The target here was the flagellar assembly factor FliW from a Sediminibacillus species, possibly a single domain of it; FliW proteins help bacteria control production of the flagellar filament protein. Nothing below was measured: the structures are predictions, and the binding rankings come from how those modelled interfaces scored.

Target sequence: MKIQTKYIGSVEVDQNETIEFPQGIPGFNAEREFILLDFPENPVFQIMQSVKNQQLAFIVTNPFHFRSDYDIDLDRSLVETLEIQQEGDVVILSILSLKDPFEKSTMNLQAPIVVNMTKRKGKQFITNKKDYSTREPLIAAASSKEKED

Starting binder, a 94-residue minibinder: MKIKEKEKKPPFFILYKIGKSSVVLMLAYTKKGEIQAVIYSKEGQESAKNEEELEKVAKEIKEYYNLSEKSFEKLKKEFLKEFKEFKEEFEKEQ

The two are predicted to dock like this:
């Protein structure tokens, strides 16, 4: 099927690649179908695009790339809702807010998106561990060097 | 259920301060295991898959920030050094 996207135009996708959000996303409860798309020329970011709403897309990333000690524990209710059968089913995504200059960009570590990639079901989950921020600085958490000219 | 990250080489960032401005070099792997550089400047995002493309981006940065030849050559040398070191580290993990 062909969908219209916010950032990369019209994209041909297979319907079995869509991810169901049975409860939508907070603030967007009517949006129940999303697709993960590659970010152009950037292997670290992805686009989580609403299938039905061209204007609704989130830029996302794997938070463990930036915080290897990221502590997330899925409760039983979430595991049952997403039909998770094993740890290998699960992908964790953090929503990004990209800024100019880029080093001011942030990620939401408090409310990650949890996806069962086998059953293709997802939910935005609010972690109750640690004081994670919804606006965690992206670069300060990553492997980095700082140089002056 | 605790979720653990499987081992993968994380992206690596180098922040270059240029006066009151900045350029960020991000080095990462594609899903196919290929190295890619992403460069953030005041003109936006650019990418490079190899040293030749990275040199071209460095030349664009020179123009964007009106760098002296000395500053440009230093920046280019640093880009290439970091790219090569990151690529060598990945090859060791193969």

The target site has several parts. Asp71 and Asp73 are acidic and lie near a greasy group made up of Phe64, Ile72, Leu74, Val90 and Ile92. His65, Phe66, Phe102 and Ile139 form another largely hydrophobic area, and the loop from Phe39 to Phe45 adds Pro43 and Val44. Along the strand from Lys145 to Glu148, basic and acidic residues alternate. The starting binder met these with an N-terminal loop, a four-stranded sheet and its second helix. In each round, replacements were made on the parent, the best-ranked design so far.

The first round combined Lys2 to Arg, Ile3 to Tyr and Glu5 to Met in the N-terminal loop with Leu15 to Arg in the first strand. Lys2 had a salt bridge with the target's Asp71 and a backbone hydrogen bond to Asp73. Ile3 sat among the greasy group, Glu5 hydrogen-bonded to Asn62, and Leu15 touched Glu146 while its backbone paired with Lys145 and Lys147. The set ranked lower in predicted binding, so the parent stood. Arg15 gained a salt bridge with Glu146, and Tyr3 gained a hydrogen bond to the backbone of Val90. However, the bonds to Asn62, Asp73 and Lys147 were gone, which may have cost more than the gains returned.

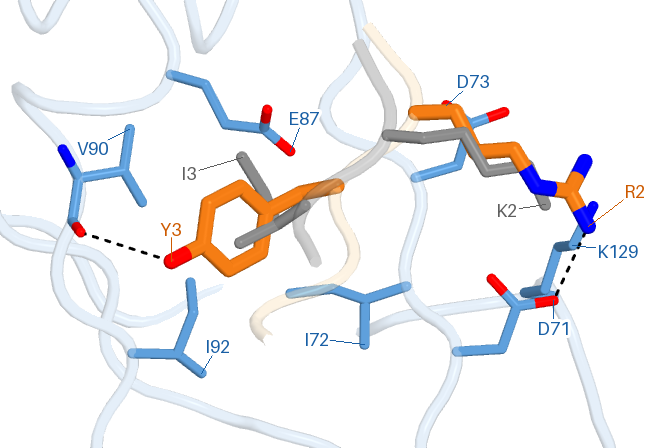
Close-up of the binder's Ile3 to Tyr and Lys2 to Arg, with the old side chains in gray, the new ones in orange and target residues Asp71, Ile72, Asp73, Glu87, Val90, Ile92 and Lys129 in blue. The close-ups each come from a single predicted structure, whose polar contacts are dashed; the description keeps to bonds found in a majority of the models.

Next came Met1 to Tyr, Phe12 to His, Ser22 to Ala and Gln45 to Asp. Met1, at the chain's start, touched Ile84 and bonded through its backbone to Asp73 and Leu74. Phe12, in the first strand, lay against Ser143, Ser144 and Lys145. Ser22 hydrogen-bonded to Glu103 and Gln45 to the backbone of Pro40. This combination was predicted to rank far lower and was dropped. The model gave no dependable placement, so there are no new contacts to read, and the blame cannot be assigned.

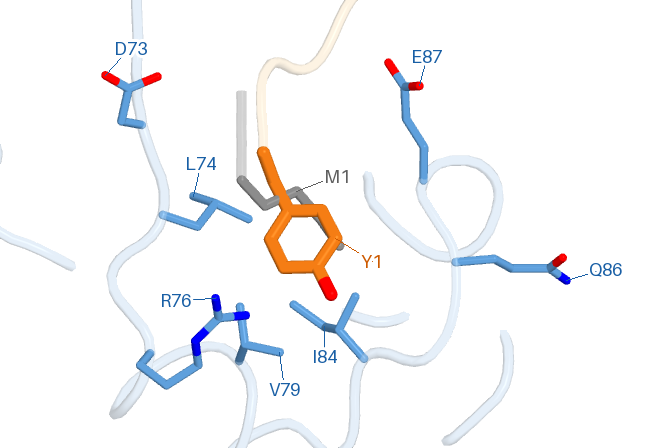
Close-up of the binder's Met1 to Tyr near target residues Asp73, Leu74, Arg76, Val79, Ile84, Gln86 and Glu87.

Another round paired Met26 to Asn, in the second strand, with Lys31 to Met in the loop after it. Met26 rested on the target's Val44, while Lys31 made only slight contact with Asp38 and Gln46. The pair ranked far lower in the predictions, again without a reliable pose, and the parent was kept. A polar Asn is a poor partner for Val44, which may have contributed.

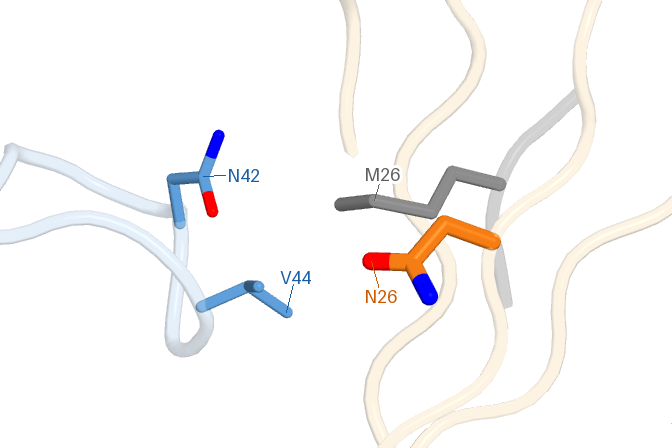
Close-up of the binder's Met26 to Asn near target residues Asn42 and Val44.

Phe13 to Gln and Met26 to Leu were then tried together on the sheet. Phe13 lay against Phe66, Phe102 and Ile139, its backbone pairing with Ser143 and Lys145; Met26 covered Val44. The predicted ranking was lower, and the parent stayed. Gln13 still reached Phe66 and Ile139 but lost Phe102 and the backbone pairing, while Leu26 no longer covered Val44. A polar side chain probably suited this greasy area less well, though Leu26 may share the cost.

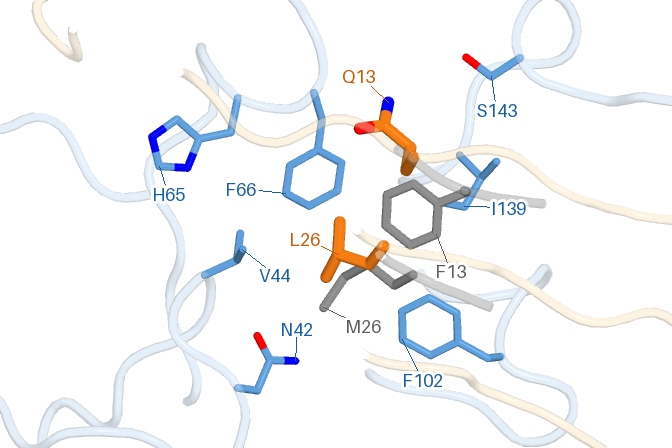
Close-up of the binder's Phe13 to Gln and Met26 to Leu near target residues Asn42, Val44, His65, Phe66, Phe102, Ile139 and Ser143.

The following round held Glu5 to Ser, Ser22 to Gly, Ala28 to Lys and Tyr29 to Gln. Glu5 bonded to Asn62 and touched Phe64; Ser22 bonded to Glu103; Ala28 and Tyr29, in the second strand, only brushed the loop around Pro43. Predicted binding ranked far lower, so none was carried forward. Lys28 made fuller contact with Pro43 and Val44, but the hydrogen bonds to Asn62 and Glu103 were lost, as were the backbone bonds from Met1 and Lys2 to Asp73. Those losses may explain the drop.

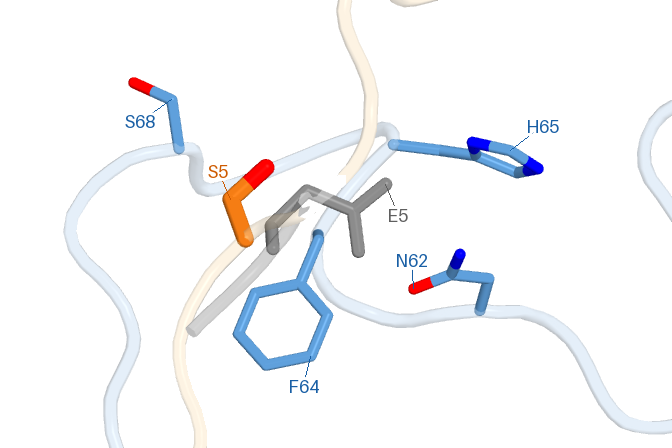
Close-up of the binder's Glu5 to Ser near target residues Asn62, Phe64, His65 and Ser68.

Met1 to Phe and Lys17 to Arg made up the next set. Lys17, in the first strand, formed a salt bridge with Glu146, touched Glu148 and paired through its backbone with Lys147 and Asp149. The set ranked about level with the parent, which was retained. Phe1 spread over Ile84, Gln85 and Gln86, and Arg17 bridged both Glu103 and Glu146. The backbone bonds to Asp73 disappeared, so gains and losses may have cancelled out.

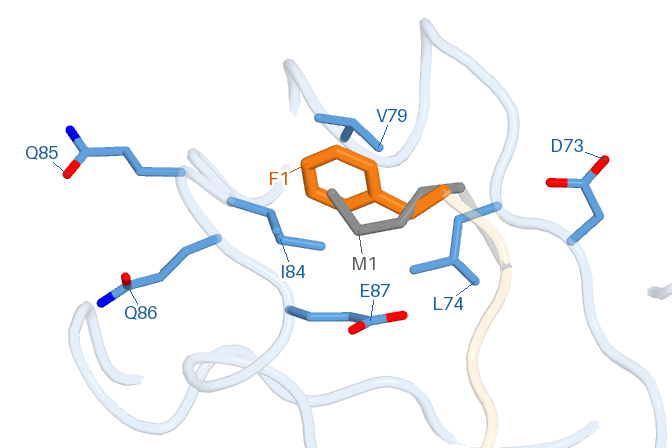
Close-up of the binder's Met1 to Phe near target residues Asp73, Leu74, Val79, Ile84, Gln85, Gln86 and Glu87.

Four replacements followed: Lys4 to Ala, Phe12 to Leu, Phe13 to Leu and Lys31 to Glu. Lys4, in the N-terminal loop, held Glu87 through its backbone; the other three had the contacts already described. Together they were predicted to rank about the same, and the parent did not change. Ala4 kept its backbone bond, as expected when only the side chain changes. Leu13 kept Phe66 and Ile139 without Phe102, and Leu12 merely grazed Ser143. Evidently the modelled interface could do without much of that aromatic bulk.

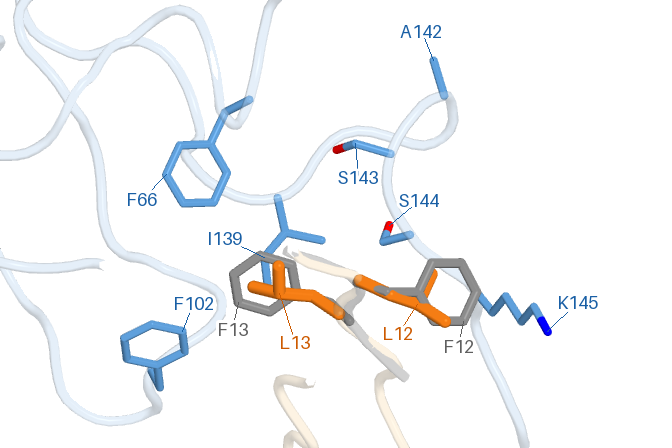
Close-up of the binder's Phe13 to Leu and Phe12 to Leu near target residues Phe66, Phe102, Ile139, Ala142, Ser143, Ser144 and Lys145.

Lys4 to Arg, Ile14 to Glu, Leu15 to Arg and Ala28 to Met were grouped next. Ile14, in the first strand, lay along Lys145 and Lys147, next to Leu15 with its backbone pairing. The group ranked far lower in predicted binding and was discarded. No trustworthy pose came out, so the contacts cannot explain the result. Glu14 would have had lysines nearby, yet that opposite charge did not rescue the set.

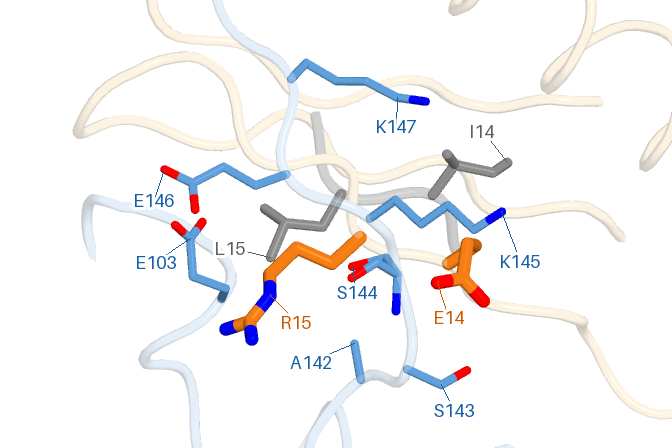
Close-up of the binder's Leu15 to Arg and Ile14 to Glu near target residues Glu103, Ala142, Ser143, Ser144, Lys145, Glu146 and Lys147.

A smaller change joined Pro11 to Ile, in the N-terminal loop, with Leu15 to Ile. Pro11 touched Val44, His65 and Phe66. The predictions placed the pair roughly level with the parent, which remained in place. Ile11 kept all of those neighbors, and Ile15 kept its pairing with Lys145 and Lys147 while adding contact with Glu103. Similar size and greasiness probably explain the small effect.

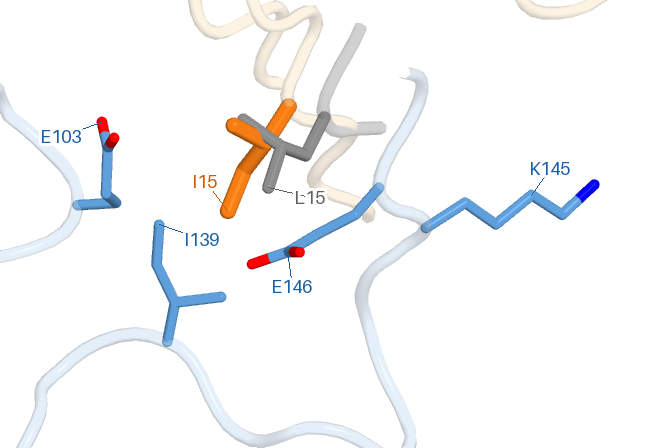
Close-up of the binder's Leu15 to Ile near target residues Glu103, Ile139, Lys145 and Glu146.

Phe13 to Leu returned, this time with Thr30 to Asn at the end of the second strand, where Thr30 touched Pro43. This pair ranked higher in predicted binding, and both replacements became part of the parent. Leu13 again held Phe66 and Ile139 but not Phe102, and Asn30 stayed on Pro43. Elsewhere, the Lys6 side chain picked up hydrogen bonds to the backbones of Glu87 and Val90. Those bonds may have helped, but the contacts do not show which replacement mattered.

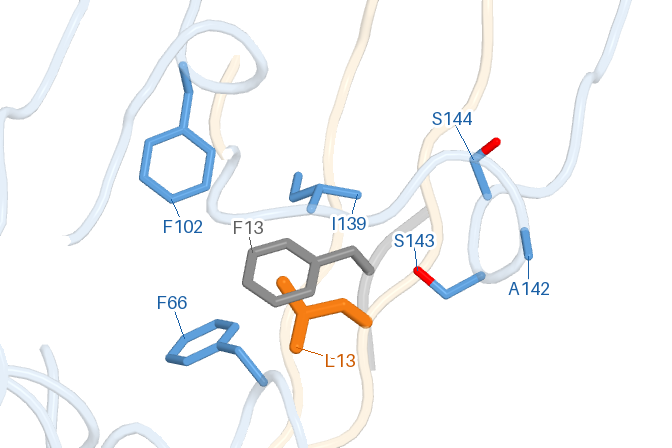
Close-up of the binder's Phe13 to Leu near target residues Phe66, Phe102, Ile139, Ala142, Ser143 and Ser144.

On that new parent, Lys17 to Trp was combined with Tyr40 to Phe in the third strand. Lys17 now touched Glu146, while Tyr40 bonded to Asn42 and lay against Phe102. Predicted binding ranked higher again, and both were carried forward. Trp17 contacted Glu103 and Glu148, with backbone pairing to Lys147 and Asp149. Phe40 gave up the Asn42 bond, kept Phe102 and added Phe45. An aromatic ring without a hydroxyl plausibly suits those two phenylalanines, though Trp17 may deserve some of the credit.

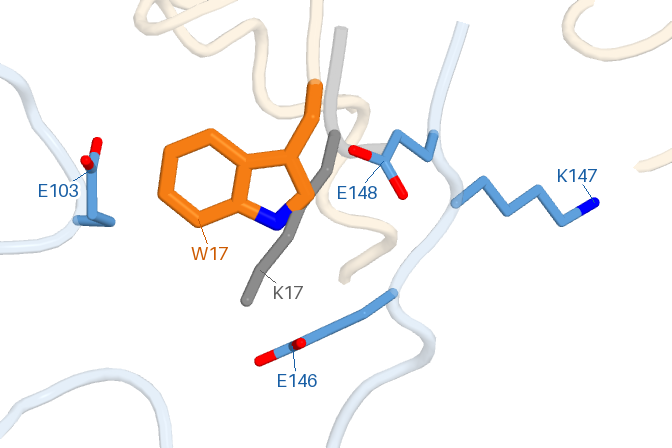
Close-up of the binder's Lys17 to Trp near target residues Glu103, Glu146, Lys147 and Glu148.

Lys6 to Met and Leu67 to Ser came as a pair. In this parent Lys6 had no lasting contact, and Leu67, in a loop, just reached Asp149. The pair was predicted to rank far lower, and the parent was left alone. Neither old residue had much of a role at the interface and the new pose was unreliable, so the contacts leave the fall unexplained.

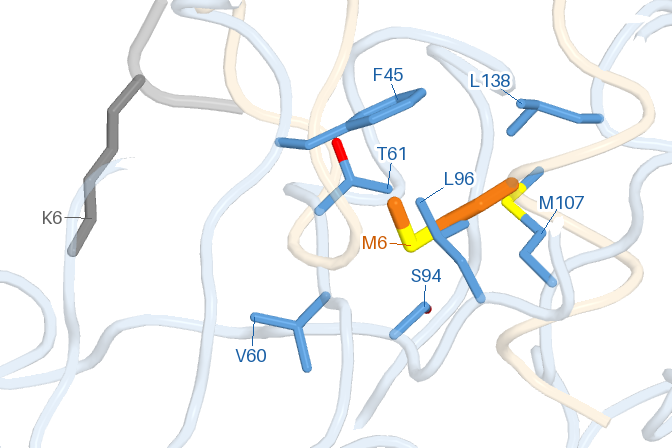
Close-up of the binder's Lys6 to Met, laid onto the earlier design's pose, near target residues Phe45, Val60, Thr61, Ser94, Leu96, Met107 and Leu138.

A broader set took in Lys2 to Arg, Glu7 to Tyr, Pro11 to His and Tyr16 to Asp. Glu7, in the N-terminal loop, touched His65; Pro11 covered Val44 and His65; Tyr16, in the first strand, lay over Lys147. It ranked far lower in the predictions and went no further. Tyr7 gained contacts with Asn62 and Phe64, and Arg2 held Asp71 but not its backbone bond to Asp73. His11 and Asp16 lost steady contact altogether. Losing Tyr16's cover on Lys147 may have hurt, but four changes are tangled together here.

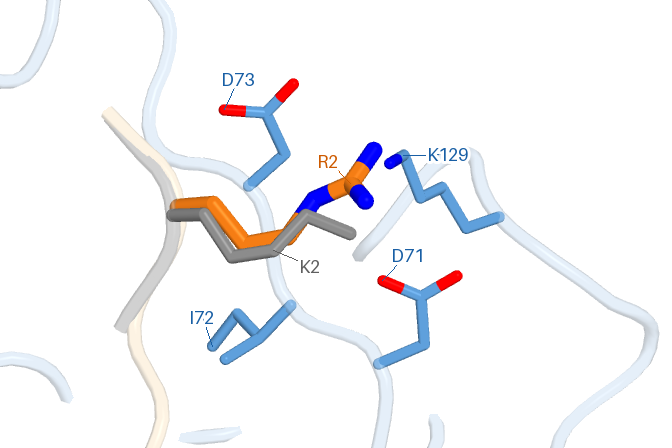
Close-up of the binder's Lys2 to Arg near target residues Asp71, Ile72, Asp73 and Lys129.

Next were Glu5 to Asn, Phe12 to Ala, Trp17 back to Lys, and Ile18 to Leu at the end of the first strand. In this parent Glu5 touched Phe64, Phe12 touched Lys145, Trp17 had the contacts just gained, and Ile18 grazed Asp149. The set ranked higher in predicted binding, and all four entered the parent. Asn5 added a hydrogen bond to the backbone of Ser68, Lys17 restored the salt bridge with Glu146, and Leu18 settled against Asp149. Ala12 touched nothing steadily. The added polar contacts are a likely reason, shared across the set.

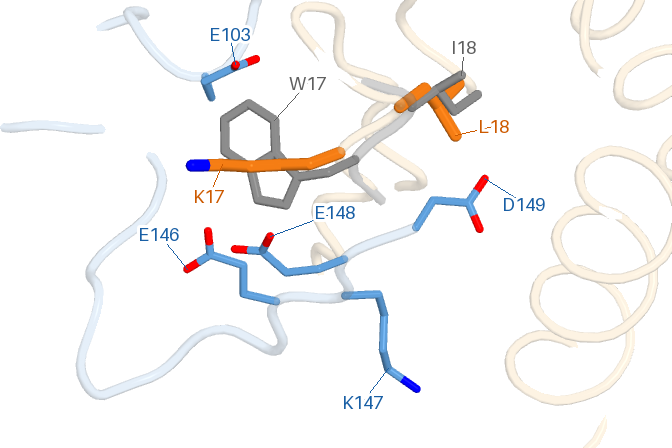
Close-up of the binder's Trp17 to Lys and Ile18 to Leu near target residues Glu103, Glu146, Lys147, Glu148 and Asp149.

Ala28 to Lys was tested again, alongside Glu82 to Asp in the second helix. Glu82 bridged both Lys145 and Lys147. The predicted ranking was lower, so the parent held. Lys28 again made more contact with Pro43 and Val44, but the shorter Asp82 bridged only Lys147. Backbone bonds from Lys2 and Lys4 also vanished. Losing one of two salt bridges may account for part of the drop.

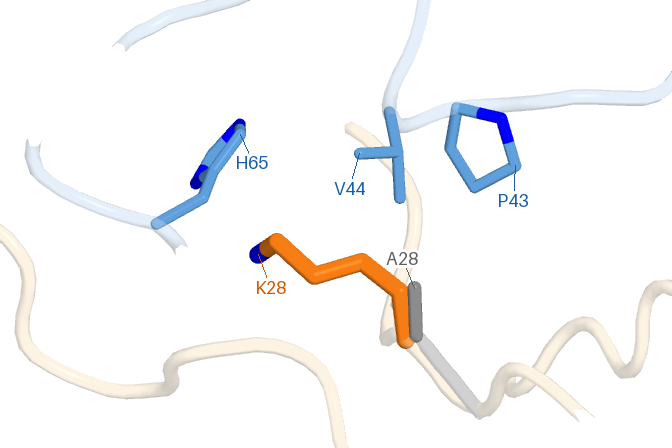
Close-up of the binder's Ala28 to Lys near target residues Pro43, Val44 and His65.

Ile14 to Leu went in with Gln45 to Met, in the fourth strand. Gln45 hydrogen-bonded to Asn42 and to the backbone of Pro40. The two ranked about even with the parent in the predictions and were not adopted. Leu14 kept both lysines, whereas Met45 exchanged its hydrogen bonds for contact with Phe39 and Asn42. Greasy contact may have roughly made up for the lost polar bonds.

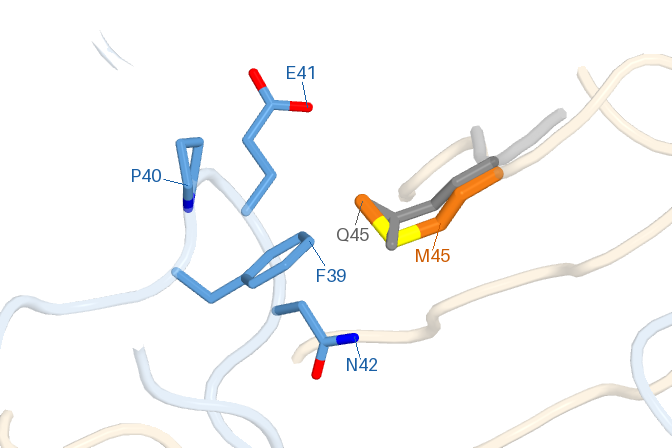
Close-up of the binder's Gln45 to Met near target residues Phe39, Pro40, Glu41 and Asn42.

Pro10 to Trp, Pro11 to Leu, Leu15 to Glu and Ala58 to Val formed another group. Pro10 skimmed His65, Leu15 touched Glu103 and Glu146, and Ala58, in the first helix, had no steady contact. Predicted binding ranked lower, and the parent survived. Leu11 added Phe66, but Trp10 found no partner, and Glu15 ended up near the like-charged Glu103, its backbone no longer pairing with Lys147. That repulsion is a plausible cost.

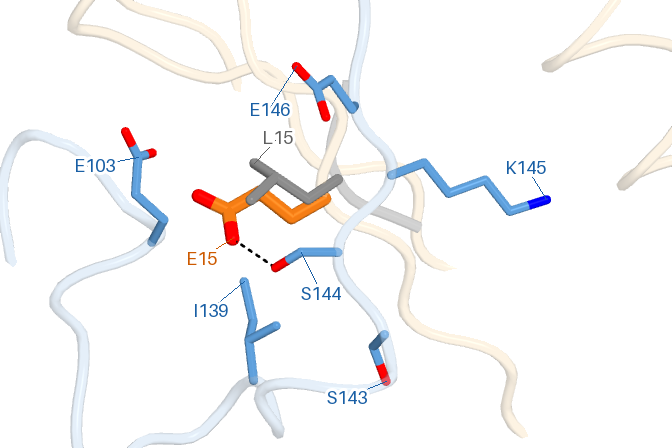
Close-up of the binder's Leu15 to Glu near target residues Glu103, Ile139, Ser143, Ser144, Lys145 and Glu146.

Leu15 to Met was also tried, with Ala28 to Tyr. The pair ranked far lower in the predictions and was rejected. Met15 still touched Glu103 and Glu146 but paired only with Lys145, and Tyr28 made fuller contact with Pro43 and Val44. Nearby, Asn30 lost Pro43, Lys31 lost its salt bridge with Asp38, and Gln36 lost its bond to the backbone of Glu41. A bulky Tyr28 may have disturbed those neighbors.

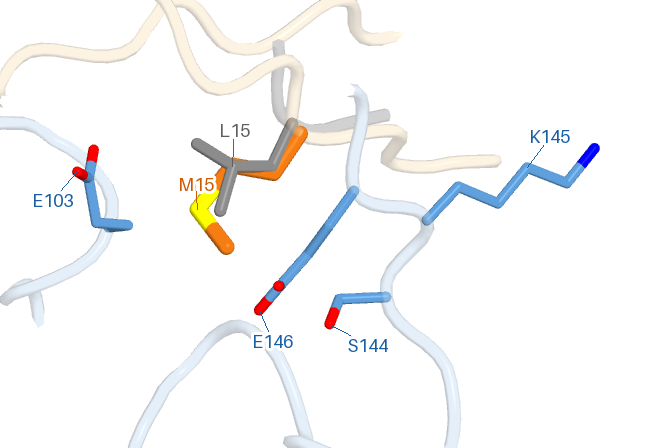
Close-up of the binder's Leu15 to Met near target residues Glu103, Ser144, Lys145 and Glu146.

The best design was therefore the parent formed when Asn5, Ala12, Lys17 and Leu18 went in. Relative to the start it carried Asn5, Ala12, Leu13, Leu18, Asn30 and Phe40, and it was predicted to rank far higher.

Best design: MKIKNKEKKPPALILYKLGKSSVVLMLAYNKKGEIQAVIFSKEGQESAKNEEELEKVAKEIKEYYNLSEKSFEKLKKEFLKEFKEFKEEFEKEQ

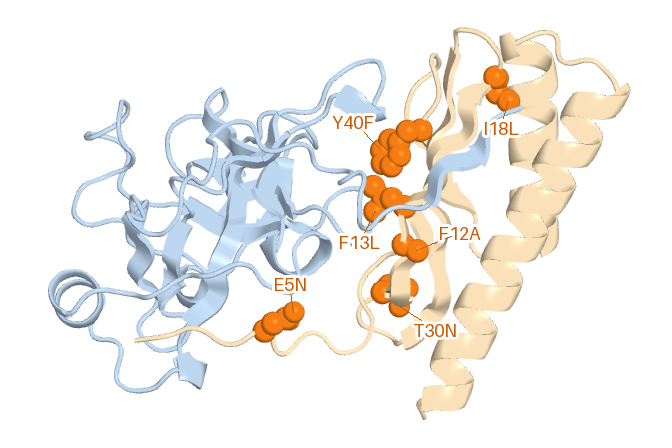
The whole final complex, with the target in pale blue, the binder in pale orange and the side chains that differ from the start as orange spheres.

As for what this target wants, the predictions favored a first strand that pairs with Lys145 to Asp149 and carries greasy side chains at 13, 14 and 15. Leu served well at 13, Ile or Leu at 14, and Leu or Ile at 15. Every set with a charged residue at 14 or 15 fell. Position 12 did not need a large side chain, and 17 tolerated Lys, Arg or Trp.

In the N-terminal loop, Lys2 suited Asp71, and both sets that changed it to Arg fell. Ile3 suited the greasy group. Asn5 appeared in a set that rose, while Met and Ser there appeared in sets that fell. Near Phe45 and Phe102, Phe40 looked favorable, though it was never tested alone. Met26 over Val44 and Ser22 beside Glu103 seemed worth keeping, as did acids at 78 and 82 facing the target's lysines.

The clearest caution concerned position 28. Lys, Met and Tyr there all came in sets that ranked lower, even when contact with Pro43 and Val44 increased, so small Ala looked safer. Most replacements were tested in company, so these are leanings of the predictions rather than proven rules.